Design review: a minibinder for a Chloroflexota blue copper protein

The target is a blue (type 1) copper domain-containing protein from Chloroflexota, possibly one domain of it: MLSGVPWLTGCGGAAEPIVEMGDGVQFDPLTLTVKVGATVTWQNTSTGMVHTATGDPAAVVDPANVRLPAGAAPWDSGPIRGGGSWSYRFDLPGEYRYCCVPHELAGMVATIVVEP

The starting design is a 74-residue minibinder: QKLSLEEAIELLRDFKKKGSSIYDFLLKLVLNSDDKEKLRKGFKNYLKYQPDMSEEEKEFYKSKFEEFLRENYQ

The site is mostly loop, including target V25, V50, V61, P79, R81, V101, P102 and H103, with helical L105 and A106 alongside. From the binder's second helix, F25, K28, L29 and N32 meet target V25, H103, L105 and A106. On its third helix, K41 rests on target V61, while Y49 lies against target V50, P79, V101 and P102. Binder P51, in the following loop, meets target V50 and R81.

All structures and binding effects here are computed, and none is measured. Each mutant is built on and compared with the baseline, the best design up to that point. Substitutions always refer to the binder.

Mutant 1. Once N32L and Y49F are introduced, the design becomes a tighter binder in the prediction. L32 keeps contact with target A106 but gives up the asparagine's hydrogen bond to the backbone of target L105. F49 meets the same target residues as the tyrosine: V50, P79, V101 and P102. Both substitutions put less polar side chains against nonpolar surface, which may help, though their effects cannot be separated. Both enter the baseline.

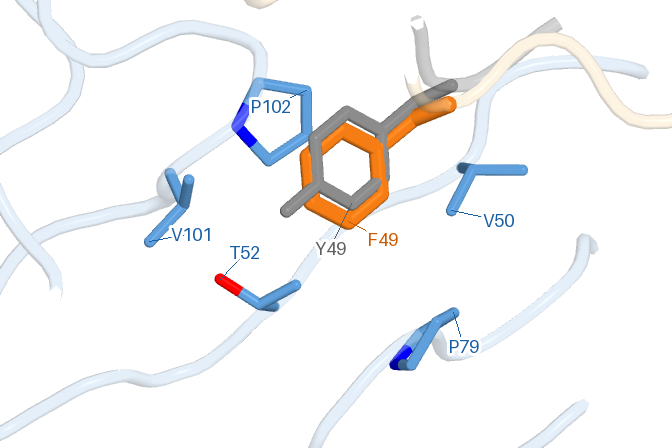
Y49F beside target V50, T52, P79, V101 and P102, with the old side chain gray, the new one orange and target residues blue. The close-ups each come from a single predicted structure, whose polar contacts are dashed; only those that persist from model to model count as bonds in the text.

Mutant 2. A change is made to the binder: Y46F. The predicted outcome for binding is a steep decline. Y46 only grazes target P102 and H103, whereas F46 settles against H103. Binder K38 gains a salt bridge to target D62, but binder K28 loses target V25 and its hydrogen bond to the backbone of target G24, and binder L32 leaves target A106. Removing one hydroxyl rearranges distant contacts, which suggests that it helps set the binder's shape or seating.

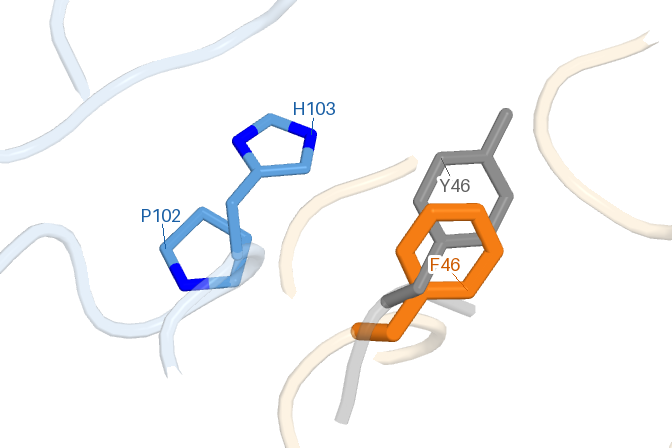
Y46F with target P102 and H103.

Mutant 3. Here's my read on F25Y with F49G: probably a large loss in predicted affinity. No reliable bound arrangement emerges, so there are no new contacts to inspect. In the baseline, F25 lies on target H103 and A106, and F49 covers the nonpolar patch around target V50 and P102. Glycine removes that cover and tends to destabilize helices, a plausible cause, although F25Y may contribute.

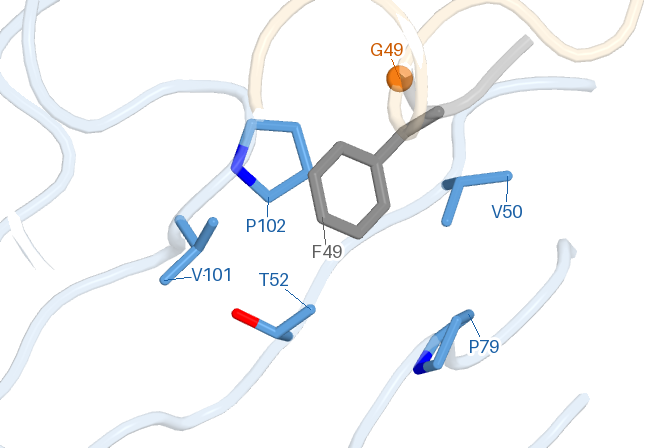
F49G with target V50, T52, P79, V101 and P102.

Mutant 4. With F25Y and K38I introduced, the design is predicted to be a weaker binder. Y25 keeps the phenylalanine's contacts with target H103 and A106, and I38, like the lysine, only brushes target L105. These contacts do not explain the loss. The complex does hold together with Y25, which points toward F49G as the greater disruption in mutant 3.

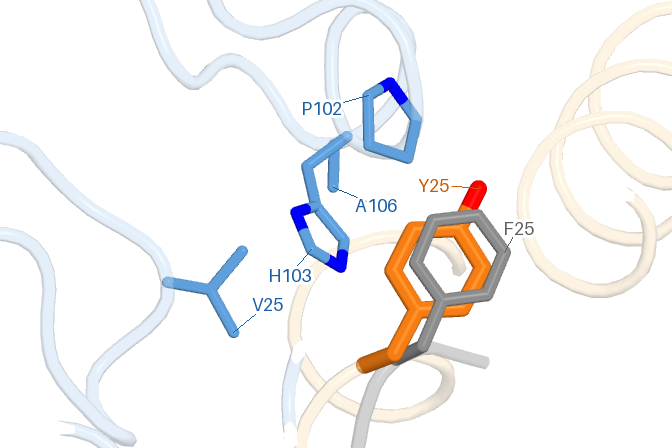
F25Y with target V25, P102, H103 and A106.

Mutant 5. Two changes are made to the binder: P51V and D52E. The computed outcome is a sharp decline in binding. V51 keeps the proline's contact with target V50 but loses target R81, and E52 lacks even the aspartate's faint contact with R81. Proline's rigidity and aspartate's short reach may both shape this binder loop, and the pair does not show which matters.

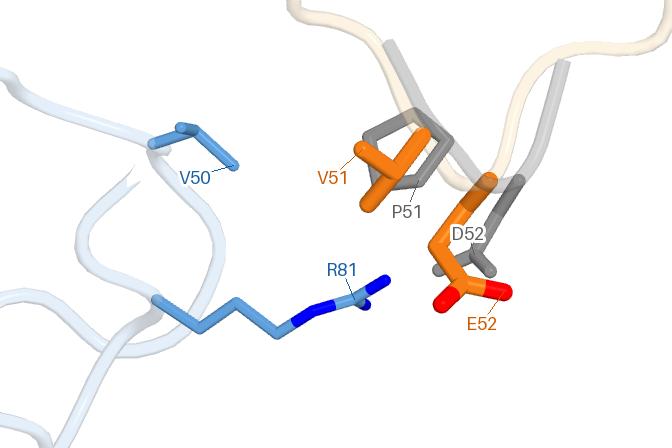
P51V and D52E with target V50 and R81.

Mutant 6. My read on K41L with F49V is a probable loss in modelled affinity. L41 meets target V61 and L105 just as the lysine does. V49 still reaches target V50 and P102 but falls short of P79 and V101. Valine seems too small to span the patch, though K41L cannot be cleared.

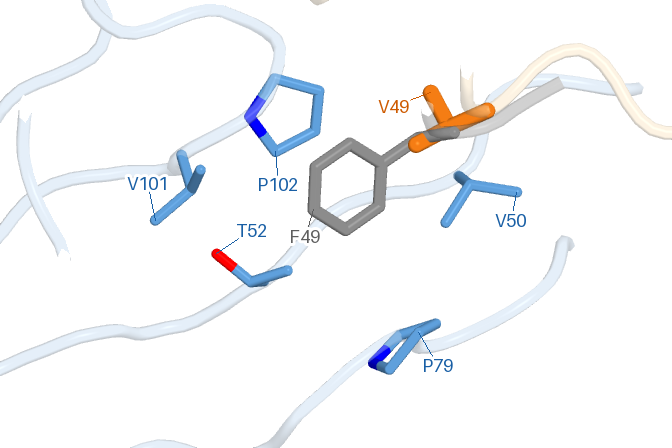
F49V with target V50, T52, P79, V101 and P102.

Mutant 7. Once Y46F and D52E are introduced, the design is expected to bind far more weakly. F46 again settles on target H103, and E52 drifts clear of target R81. The salt bridge from binder K38 to target D62 reappears, while binder S21, K28 and K41 lose target M49, V25 and L105, respectively. Y46F is costly alone, so this result says little about D52E.

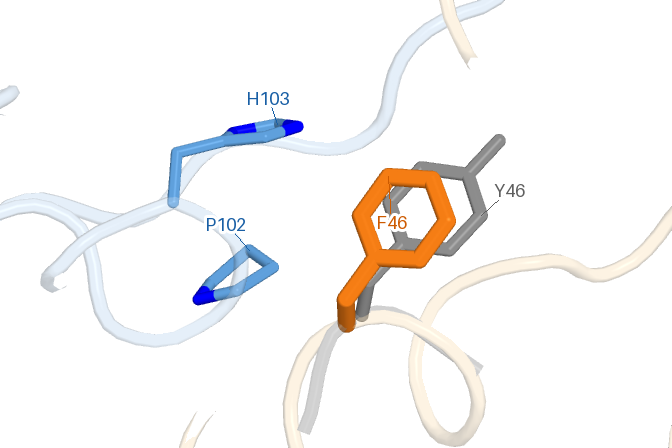
Y46F with target P102 and H103.

Mutant 8. The binder receives K41R and Y46F. The predicted outcome is a severe decline in binding. The model cannot place the binder with confidence, leaving nothing to compare with K41's contacts on target V61 and L105 or Y46's light touch on target P102 and H103. Y46F is the likelier culprit given mutant 2, but the bulkier arginine could add to the damage.

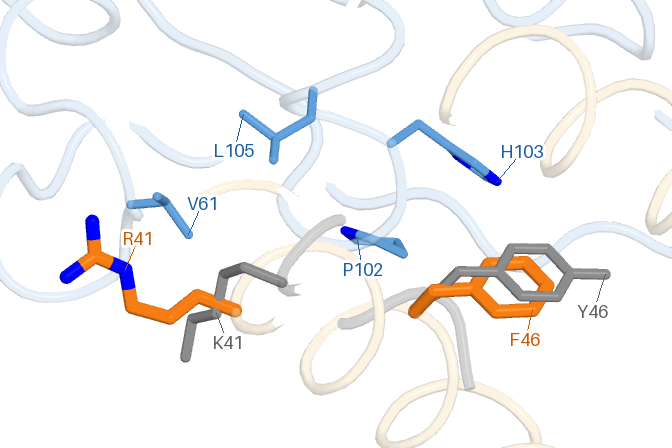
K41R and Y46F with target V61, P102, H103 and L105.

Mutant 9. Here's my read on L32K with F49L: probably a large drop in computed affinity. Again the bound arrangement is too uncertain to read. Lysine brings a long, charged side chain to the position facing target A106, and leucine replaces the flat ring on target V50, P79, V101 and P102 with a smaller, branched group. Either could spoil the fit.

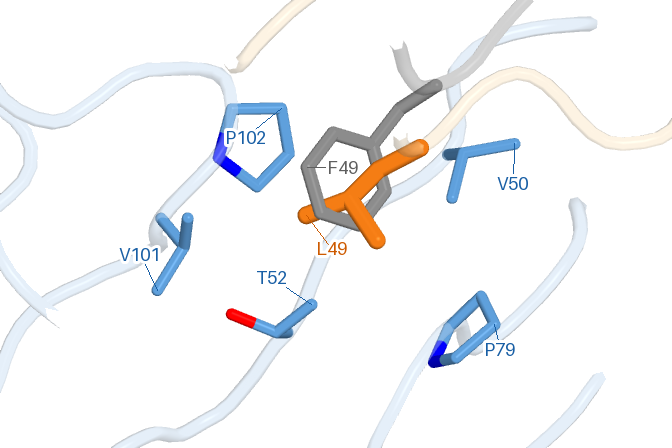
F49L with target V50, T52, P79, V101 and P102.

Mutant 10. With D52E introduced alone, the design becomes a much weaker binder in the prediction. The marginal contact with target R81 disappears, and binder K41 loses target L105. That is little visible change for so large an effect. Since the charge is conserved, the extra length may alter the loop or the seating of this particular baseline. D52E could account for mutant 5 by itself, leaving P51V unresolved.

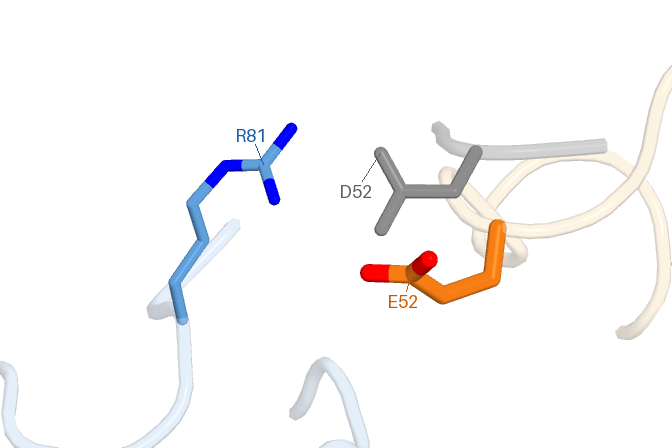
D52E with target R81.

Mutant 11. One change is made to the binder: L32S. The computed outcome for binding is a large improvement. Serine trades leucine's contact with target A106 for a hydrogen bond to the backbone of target L105, as the original asparagine had. Binder K28 moves from target G24 and V25 onto A106, binder S21 leaves target M49, and binder K38 gains target V61 and the salt bridge to D62. The smaller side chain may let the helix seat differently, and the gain need not come from the hydrogen bond. S32 joins the baseline.

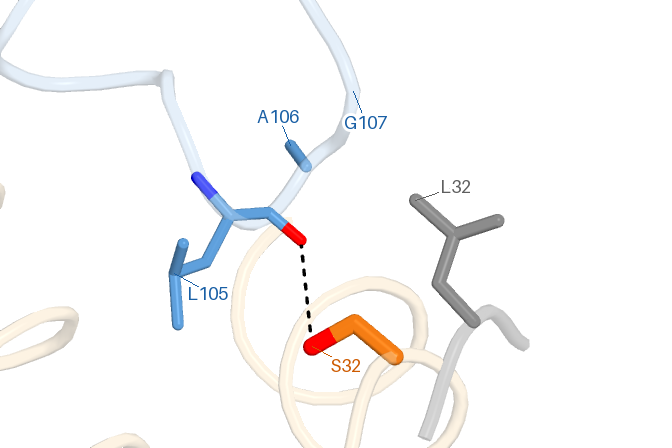
L32S with target L105, A106 and G107.

Mutant 12. My read on L29A with D52E is a probable gain in predicted affinity. A29 still touches target L105, binder F25 now reaches L105 too, and binder Y46 settles on target H103. Trimming the leucine plausibly makes room for these aromatic rings. Neither D52 nor E52 holds a lasting target contact in this setting, which may be why a previously costly substitution is tolerated. L29A is the likelier source of the gain but is not isolated. Both carry forward.

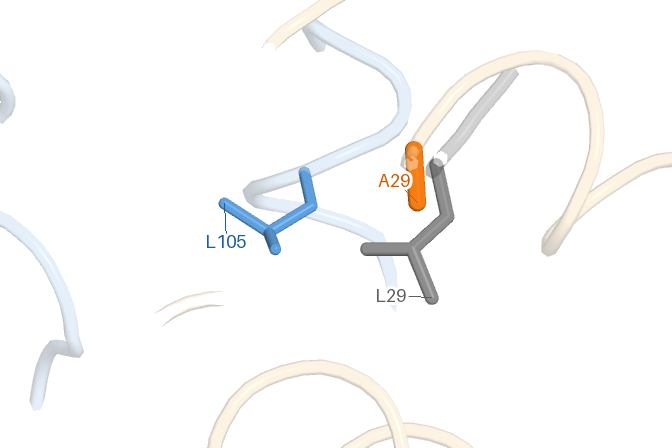
L29A with target L105.

Mutant 13. Once F49Y is introduced, the design is predicted to be neither a tighter nor a weaker binder. Tyrosine keeps the phenylalanine's contacts with target V50, T52, P79 and P102, losing only V101. The ring appears to matter more than the hydroxyl, which also cautions against crediting Y49F for mutant 1. The baseline keeps F49.

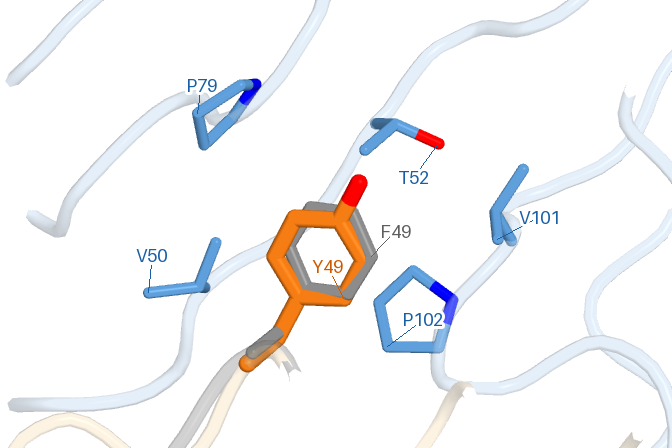
F49Y with target V50, T52, P79, V101 and P102.

Mutant 14. Two changes are made: K28L and F49V. The modelled outcome is a steep decline in binding. L28 touches target A106 as the lysine does, but V49 holds only target T52 and P102, giving up V50, P79 and V101. Binder F25 loses target L105 and A106, and binder Y46 slides from target H103 to P102. As in mutant 6, valine leaves the patch partly uncovered, and here the other rings shift too. K28L may share responsibility.

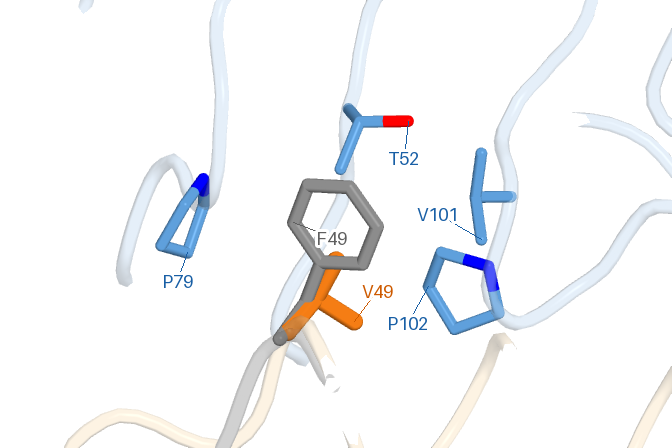
F49V with target T52, P79, V101 and P102, with the old binder laid onto the new pose.

Mutant 15. Here's my read on K38Q: probably no real difference in predicted affinity. Glutamine stays against target V61 but loses target D62 and the salt bridge. That ion pair seems to add little, as is common when water competes for surface charges, and it also appears in the poorly performing mutants 2 and 7. K38 stays.

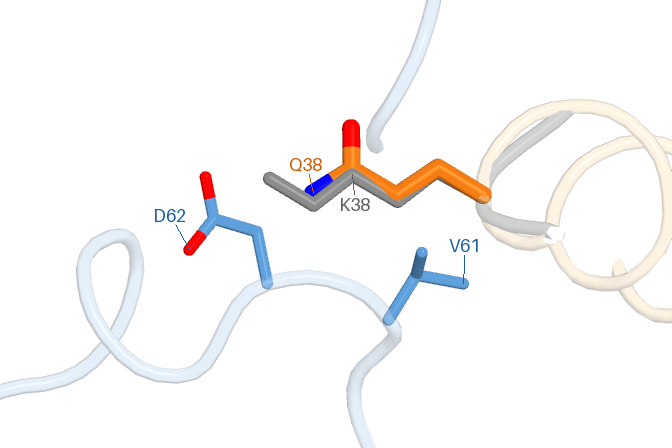
K38Q with target V61 and D62.

Mutant 16. With K2R introduced, the design is expected to bind about as tightly as before. Neither side chain makes a persistent target contact from this loop near the binder's N-terminus, and the positive charge is conserved. The baseline is unchanged.

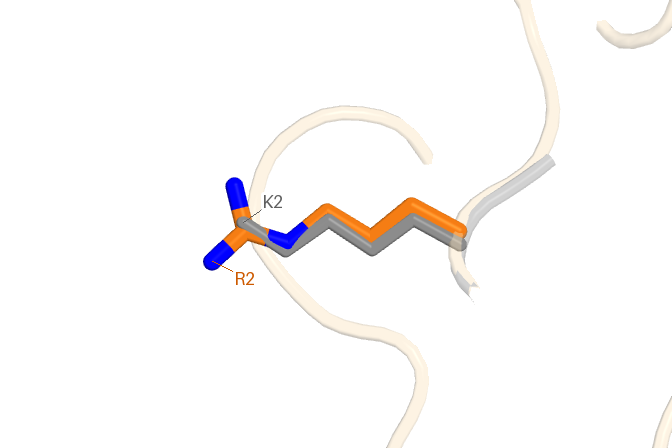
K2R, with no target residue close enough to be drawn.

Mutant 17. The binder receives S32A and K41R. The predicted outcome for binding is essentially no change. A32 loses the hydrogen bond to the backbone of target L105 and only skims that residue, while R41 keeps the lysine's contact with target V61. Unless the substitutions offset each other, the hydrogen bond is dispensable, and serine's advantage over leucine more likely reflects its size. Neither is adopted.

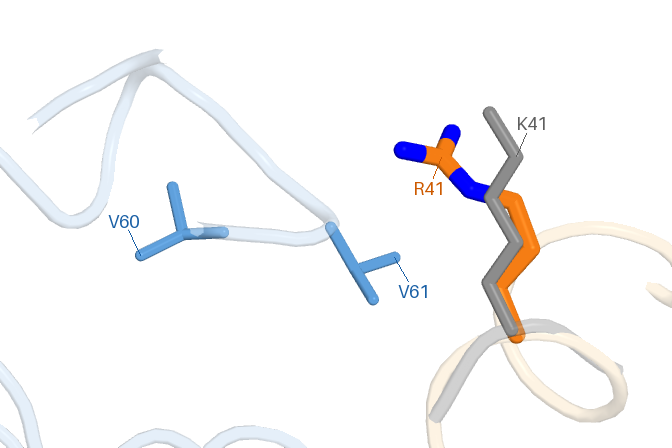
K41R with target V60 and V61.

The best design overall is mutant 12, which differs from the start by L29A, N32S, Y49F and D52E. It is predicted to bind far better than the starting design, and its interface is modelled with confidence.

Final sequence: QKLSLEEAIELLRDFKKKGSSIYDFLLKAVLSSDDKEKLRKGFKNYLKFQPEMSEEEKEFYKSKFEEFLRENYQ

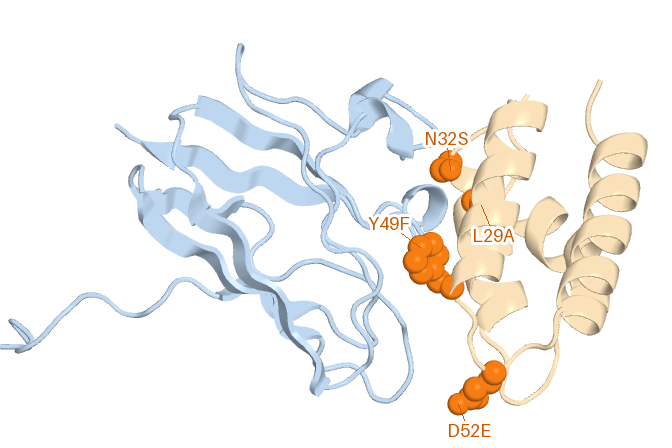
The whole final complex, with the target pale blue, the binder pale orange and the side chains that differ from the start as orange spheres.

Against this target, the predictions favor aromatic rings at binder positions 25, 46 and 49. Position 49 takes phenylalanine or tyrosine to cover the patch formed by target V50, T52, P79, V101 and P102. Every mutant with glycine, valine or leucine there fares worse, though each carries a second substitution. Position 46 favors tyrosine beside target H103, and all mutants with phenylalanine there are predicted to bind much more weakly. F25 lies across target H103, L105 and A106, and tyrosine shows no advantage in the combinations tried.

Facing target L105 and A106, the predictions favor small side chains: serine or probably alanine at binder position 32, and, less certainly, alanine at 29. Binder K28 on target A106, N45 on target V101 and P51 on target V50 and R81 complete that face, but none is varied alone. Near target V61 there is more latitude, with glutamine tolerated at binder position 38 and apparently arginine at 41, and the salt bridge to target D62 looks optional. Glutamate at binder position 52 is costly on one baseline and acceptable on another, so it needs checking in each new setting. The main things to avoid are shrinking the ring at 49, removing the hydroxyl at 46 and returning to a bulky side chain at 32.